The target is a STAS domain-containing protein, and the sequence used here may be just one domain of it.

Target sequence: MSTVILGEDLGIETSADLKQKLAAVLTQDGELVLDAGEVRRIHTASVQLLCAFVQARRSAGLQTEFDGCNDTFRDAARLLGVTDALGLSASNDNLKSVENAA

The binder is a 123-residue nanobody, starting from: QVKLEESGGGSVQAGGSLRLSCAASGHTFNIYSMGWFRQVPGKEREGVARIYRSSGSTWYADSVRDRFTISQDNAKNTVYLQMNSLKLEDTAIYYCTLLQLDEDQPGLAKPVWGQGTQVTVSS

Backbone model:
């Protein structure tokens, strides 16, 4: 199991780097966790990239989870109406990034 | 490699308090976050709290929010979990965990687990 660190700044100027990071793990087998706990800034383009990533993995039967979602991240998803698309429907998330993968 | 050692577990009556400690030793570079999971035997592990080392930001499970507080002492590579107003359902094995950044693949992290410490809450 791998955890992808989303970092602090998911603004428009970093969206190409985000796209490359996601592409590198797009077809990774097993559960993939995206840690969103330090996100301080997020642009619509980055939200759209995350939606496309989650959907592409879902269509391939691959599981993707978000971890550590803070108010900044959750508010952005809610305002854009993509909470369900990202799989953030419940507020009782567990810390998936450290679950036993073996 | 990094090693985690938990302490502070034990038995307490409902409504009481305990403070857990976890010290990281060995190869302690590039620690991204430290936190706590718990497991009741026969059930799935659940996350309890996490603290992000650089920002100091915290995350808590809803079941412990406002009762538990996670904190860190970076000079000692140690995190603490202050557990107040303990309930019977808080009885579990508590594991310290950390995420350490992968040296070869920046942006990816791997978990490390402690051995666990028992917390028992009785009526």
């Amino acid at each position: 199991m791998s955890t992808v660190i989303l970092g602090e700044d998911l603004g428009i100027e970093t969206s190409a780097d985000l796209k490359q990071k996601l592409a590198a793990v797009l077809t990774q087998d097993g559960e993939l966790v995206l840690d969103a706990g330090e996100v301080r800034r997020i642009h619509t383009a980055s939200v759209q990239l995350l939606c496309a990533f989650v959907q592409a993995r879902r269509s391939a039967g691959l599981q993707t989870e978000f971890d550590g979602c803070n108010d900044t991240f959750r508010d952005a998803a809610r305002l854009l109406g993509v909470t369900d698309a990202l799989g953030l429907s419940a507020s009782n998330d567990n810390l998936k990034s450290v679950e036993n993968a073996a | 490699q990094v090693k985690l050692e938990e302490s502070g577990g034990g038995s307490v009556q409902a409504g009481g308090s305990l403070r857990l400690s976890c010290a990281a030793s060995g190869h302690t570079f590039n620690i991204y976050s430290m936190g706590w999971f718990r497991q009741v035997p026969g059930k799935e592990r659940e996350g309890v709290a996490r603290i992000y080392r650089s920002s100091g930001s915290t995350w808590y499970a809803d079941s412990v929010r406002d009762r538990f507080t996670i904190s860190q002492d970076n000079a000692k590579n140690t995190v603490y979990l202050q557990m107040n107003s303990l309930k019977l359902e808080d009885t579990a094995i508590y594991y310290c965990t950390l995420l350490q950044l992968d040296e070869d693949q920046p942006g990816l992290a791997k978990p490390v687990w402690g051995q666990g410490t028992q917390v028992t809450v009785s009526s």

The site takes in the target's N-terminal strand (Ser2 to Ile5), a nearby helix, an acidic patch of Asp35, Glu38 and Asp67, and loops that include the C-terminal tail. Numbering is sequential along each chain and follows no antibody scheme. All structures and outcomes here are computed predictions, with no experimental measurements behind them.

At the start, the binder's CDR3 pairs with the N-terminal strand through backbone hydrogen bonds, from Gly107 to target Ile5 and from Ala109 to target Thr3. Binder residues Tyr32, Arg50, Tyr52 and Ser55 face the acidic patch. Each candidate is built on the best design so far, the incumbent, and compared with it.

Y52K, in CDR2, ranks far worse than the starting design. Tyr52 hydrogen-bonds to target Asp35 and lies against Asp35, Gly37 and Glu38. Lysine would match those acids in charge, but the model cannot place this candidate reliably, so there are no new contacts to read. Losing the ring's fit is a plausible cause.

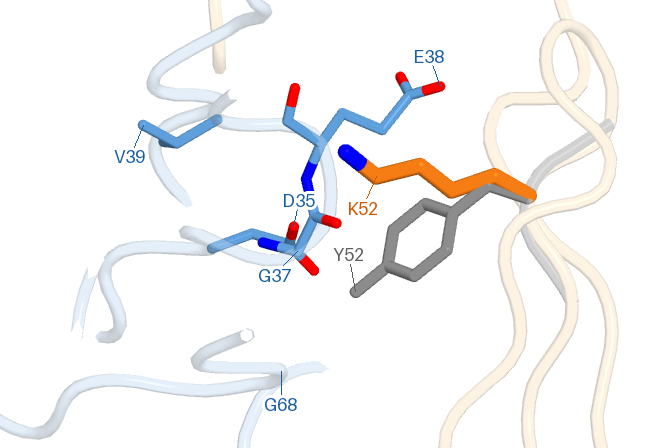
Y52K laid onto the earlier pose near target Asp35, Gly37 and Glu38, with the old side chain gray, the new one orange and target residues blue. In every panel, a dashed line is a polar contact in that particular model; the text follows the consensus of the predictions, so the two can differ.

Q105R, in CDR3, ranks better and becomes the incumbent. Gln105 has no lasting contact with the target, whereas the longer arginine hydrogen-bonds to target Ser2. The pose shifts, bringing binder Leu99 against target Thr3 and binder Leu108 against target Val25. Meanwhile binder Tyr32 lets go of target Asp35, and binder Phe37 of target Leu95. The gain may come from the reseated CDR3 as much as from the new hydrogen bond.

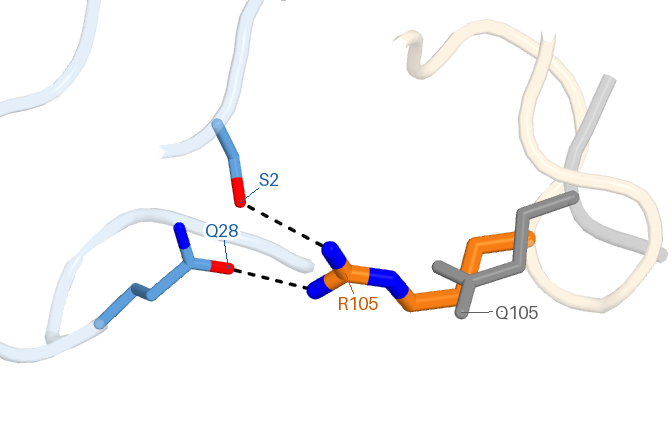
Q105R with target Ser2 and Gln28.

G107Y, two residues along, also ranks better and is carried forward. The backbone hydrogen bond to target Ile5 survives, and the new ring rests on Lys21 of the target helix. An aromatic face suits lysine's long aliphatic stem, so the likely benefit is covering surface that glycine cannot reach. Binder Leu101 also meets target Ile5. The Arg50 salt bridge to target Asp35 and the Arg105 bond to target Ser2 both disappear.

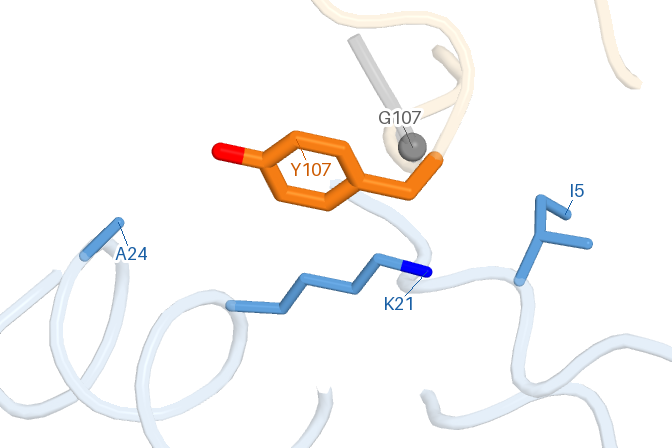
G107Y beside target Ile5, Lys21 and Ala24.

With R50T in CDR2, the design ranks worse. Arg50 forms a salt bridge with target Asp67, while the short, neutral threonine finds no regular partner. A new salt bridge from binder Arg65 to target Asp71 apparently does not make up for leaving the acidic patch without this positive charge.

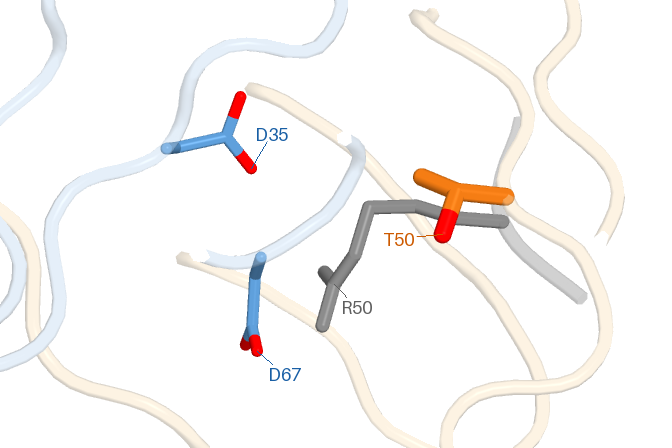
R50T facing target Asp35 and Asp67.

The CDR3 substitution L101K leaves the ranking about the same, so the incumbent stays. Both side chains lean on target Ile5, lysine presumably using its methylene groups as leucine uses its branched tip. As the pose shifts, binder Tyr32 trades its hydrogen bond to target Glu38 for one to Asp35.

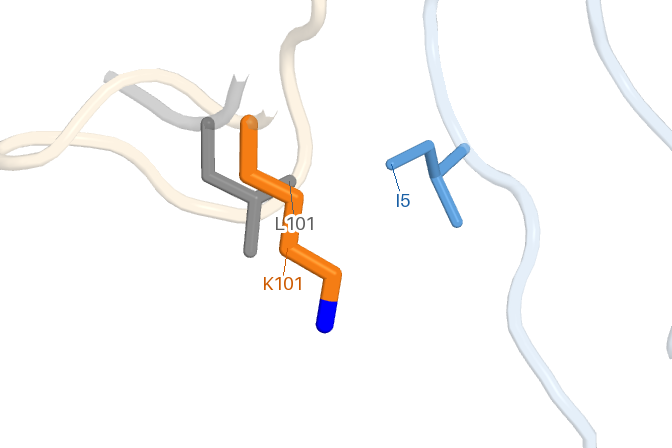
L101K next to target Ile5.

L108F, also in CDR3, ranks far worse. Leu108 sits against target Val4 and Val25, where strand meets helix. Phenylalanine touches the same pair, but the pose moves and binder Ala109 loses its contact with target Ile5. The contacts alone hardly explain so large a drop; the rigid ring may be too bulky for this spot.

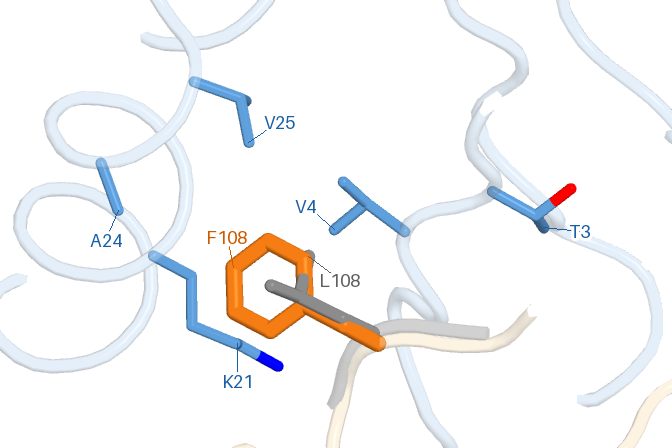
L108F among target Val4, Lys21, Ala24 and Val25.

Y52K returns, now on the incumbent carrying Q105R and G107Y, and ranks worse. This time the lysine is modelled forming salt bridges with target Asp35 and Glu38. However, the ring's packing on Asp35 and Gly37 is gone, and in the shifted pose binder Ser55 loses its hydrogen bond to target Glu38. Complementary charge seems a poor exchange for the fit of tyrosine.

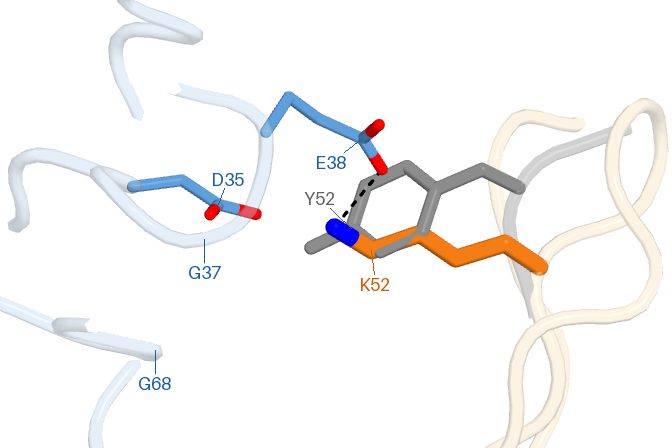
Y52K with target Asp35, Gly37, Glu38 and Gly68.

Y52M, at the same position, ranks far worse. Methionine keeps only the contact with target Glu38 and has no hydroxyl to offer Asp35. The pose shifts, and binder Arg50 swaps target Asp67 for Asp35. Since a charged and a nonpolar flexible chain both fall short, the position probably needs tyrosine's combination of flat ring and hydrogen-bond donor.

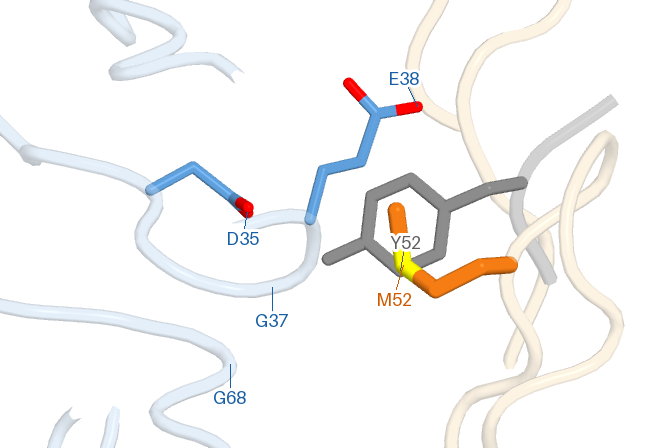
Y52M near target Asp35, Gly37 and Glu38.

Back in CDR3, Y107L ranks far worse. Tyr107 supplies a backbone bond to target Ile5 and a ring against Lys21, but with leucine no dependable complex emerges. Glycine is tolerated here, so losing the ring cannot be the whole story. Perhaps the branched side chain itself fits badly.

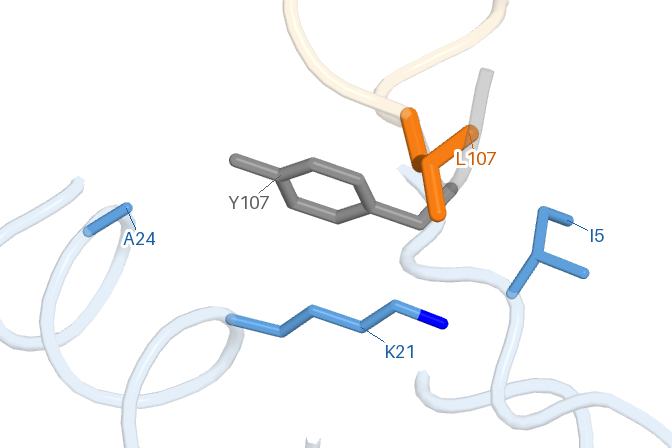
Y107L with target Ile5, Lys21 and Ala24.

P111L, near the end of CDR3, ranks level with the incumbent and is not kept. Proline only grazes target Met1 and Thr3, and leucine only grazes Met1. With so little contact either way, extra hydrophobic bulk appears to have nothing to work on.

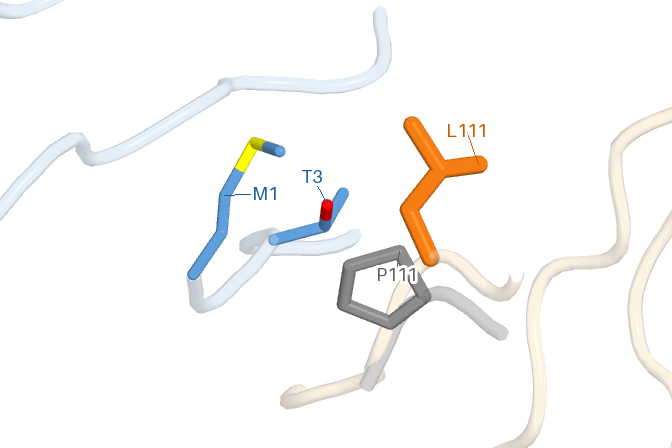
P111L beside target Met1 and Thr3.

S57Y, in CDR2, makes no real difference to the ranking, and serine stays. The tyrosine packs against target Glu38 and Arg40, which serine merely brushes. More contact does not automatically help, possibly because covering flexible, charged loop residues earns little.

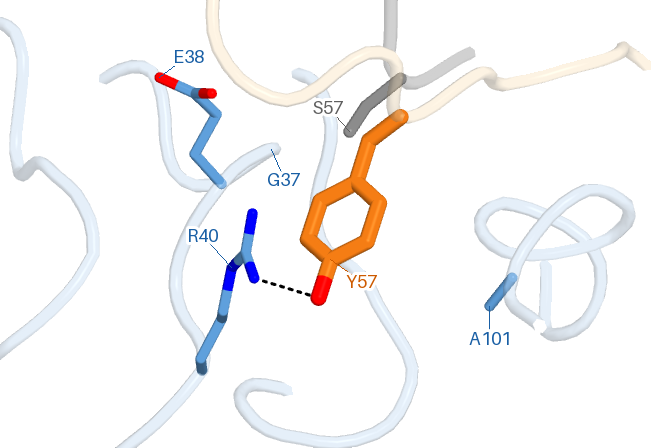
S57Y near target Glu38 and Arg40.

The candidate with L108D ranks far worse, and the model settles on no reliable pose for it. Leucine's partners are target Val4 and Val25. A carboxylate in its place would have to shed water with nothing to pair with, which is the likely problem.

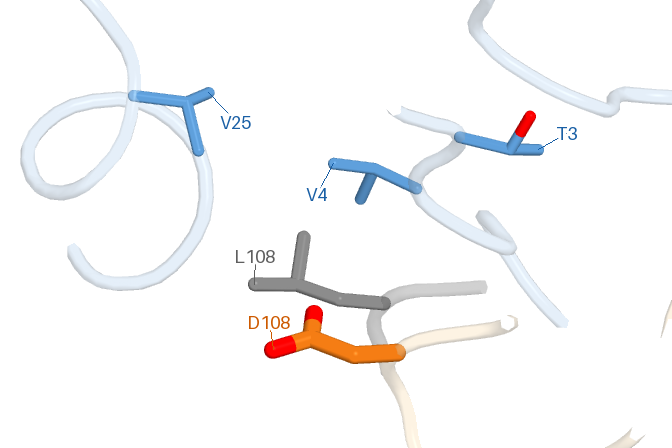
L108D with target Thr3, Val4 and Val25.

Next door, A109V ranks worse. Valine keeps alanine's backbone bond to target Thr3 and its contact with Ile5, and adds packing on Thr3. Yet the pose shifts, and binder Leu99 and Leu101 come away from those same two target residues. The beta-branched side chain seems to gain its contact at its neighbours' expense, and new contacts by binder Tyr32 and Phe37 do not rescue it.

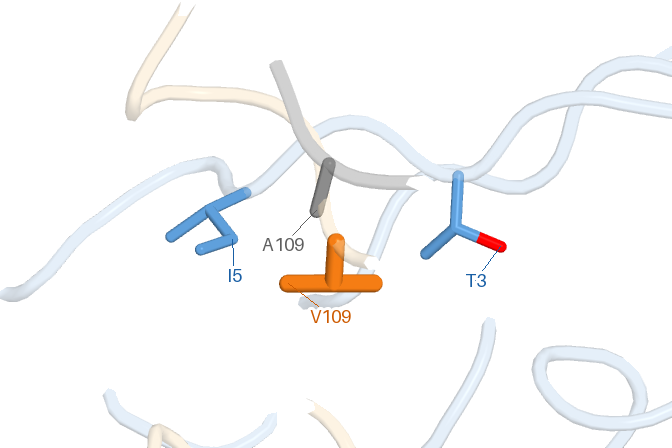
A109V against target Thr3 and Ile5.

Y32S, in CDR1, ranks about the same and is not adopted. Tyr32 touches target Ile5 and Glu38 and hydrogen-bonds to the latter, while serine scarcely reaches Ile5. Binder Leu101 loses Ile5 too. New contacts from binder Trp59 to target Asn70 and binder Arg65 to target Asp71 may compensate, or this tyrosine may simply contribute less than its contacts suggest.

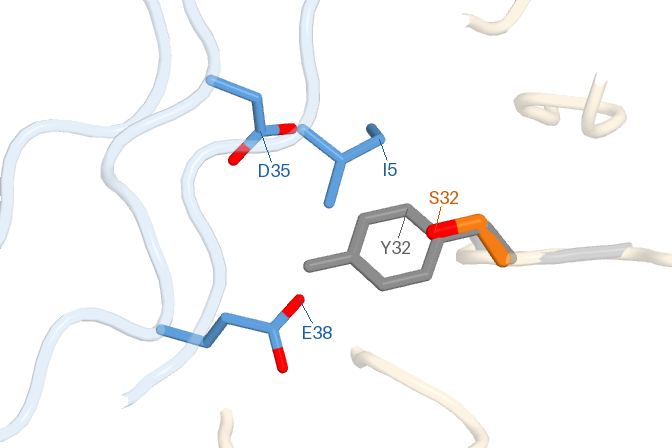
Y32S with target Ile5, Asp35 and Glu38.

W59L, in CDR2, ranks better and takes over as the incumbent. Trp59, which began against the target's tail, by now packs only on target Gly68. The smaller leucine nestles among Gly68, Asn70, Asn94 and Leu95. Binder Arg50 regains its salt bridge to target Asp35 and touches Leu95, while binder Phe37 meets target Ser97. Removing the bulky indole plausibly lets these loops fit more closely against the binder.

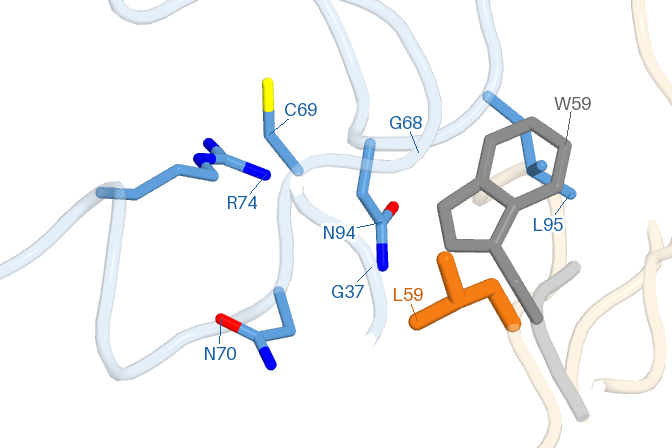
W59L among target Gly68, Asn70, Asn94 and Leu95.

R50K, made on that design, ranks about even with it, so arginine remains. Lysine reproduces the salt bridges to target Asp35 and Asp67 and the contact with Leu95, while some surrounding contacts rearrange. Read alongside R50T, this suggests that reach and positive charge matter more than the guanidinium group itself.

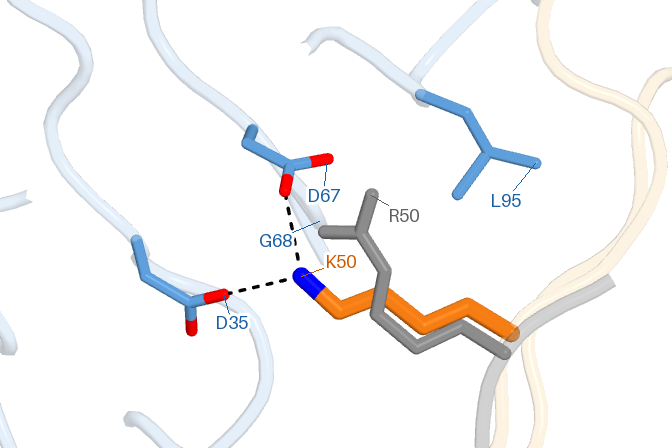
R50K with target Asp35, Asp67 and Leu95.

The best design overall carries Q105R, G107Y and W59L: QVKLEESGGGSVQAGGSLRLSCAASGHTFNIYSMGWFRQVPGKEREGVARIYRSSGSTLYADSVRDRFTISQDNAKNTVYLQMNSLKLEDTAIYYCTLLQLDEDRPYLAKPVWGQGTQVTVSS

It ranks far better than the start, though its predicted interface is only moderately confident.

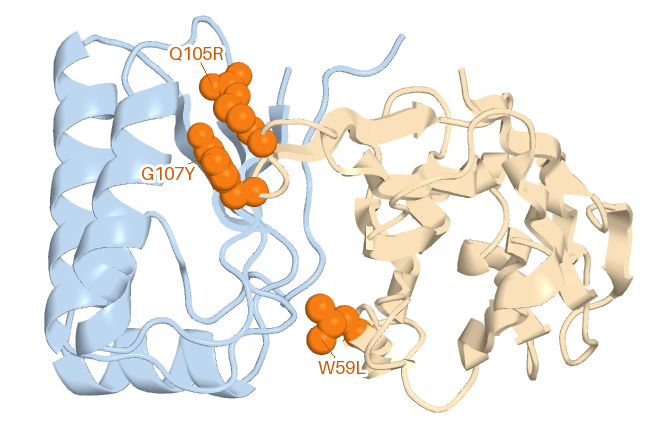
The whole final complex, with the target pale blue, the binder pale orange and the side chains changed by Q105R, G107Y and W59L as orange spheres.

For this target, the predictions favor a CDR3 that pairs its backbone with target Thr3 and Ile5 and carries closely sized side chains: tyrosine at 107 to cover target Lys21, leucine at 108 against target Val4, and a small alanine at 109. Arginine is favored over glutamine at 105, although its hydrogen bond does not persist. In CDR2 they favor tyrosine at 52 and a long cation at 50 for the acidic patch, with leucine over tryptophan at 59 among the target's loops.

Binder positions 32, 57, 101 and 111 each tolerate the one substitution tried, without gain. What the predictions disfavor is an aromatic ring or negative charge at 108, added bulk at 109, leucine at 107, a short neutral residue at 50, and a flexible chain in place of Tyr52, even one whose charge matches the target.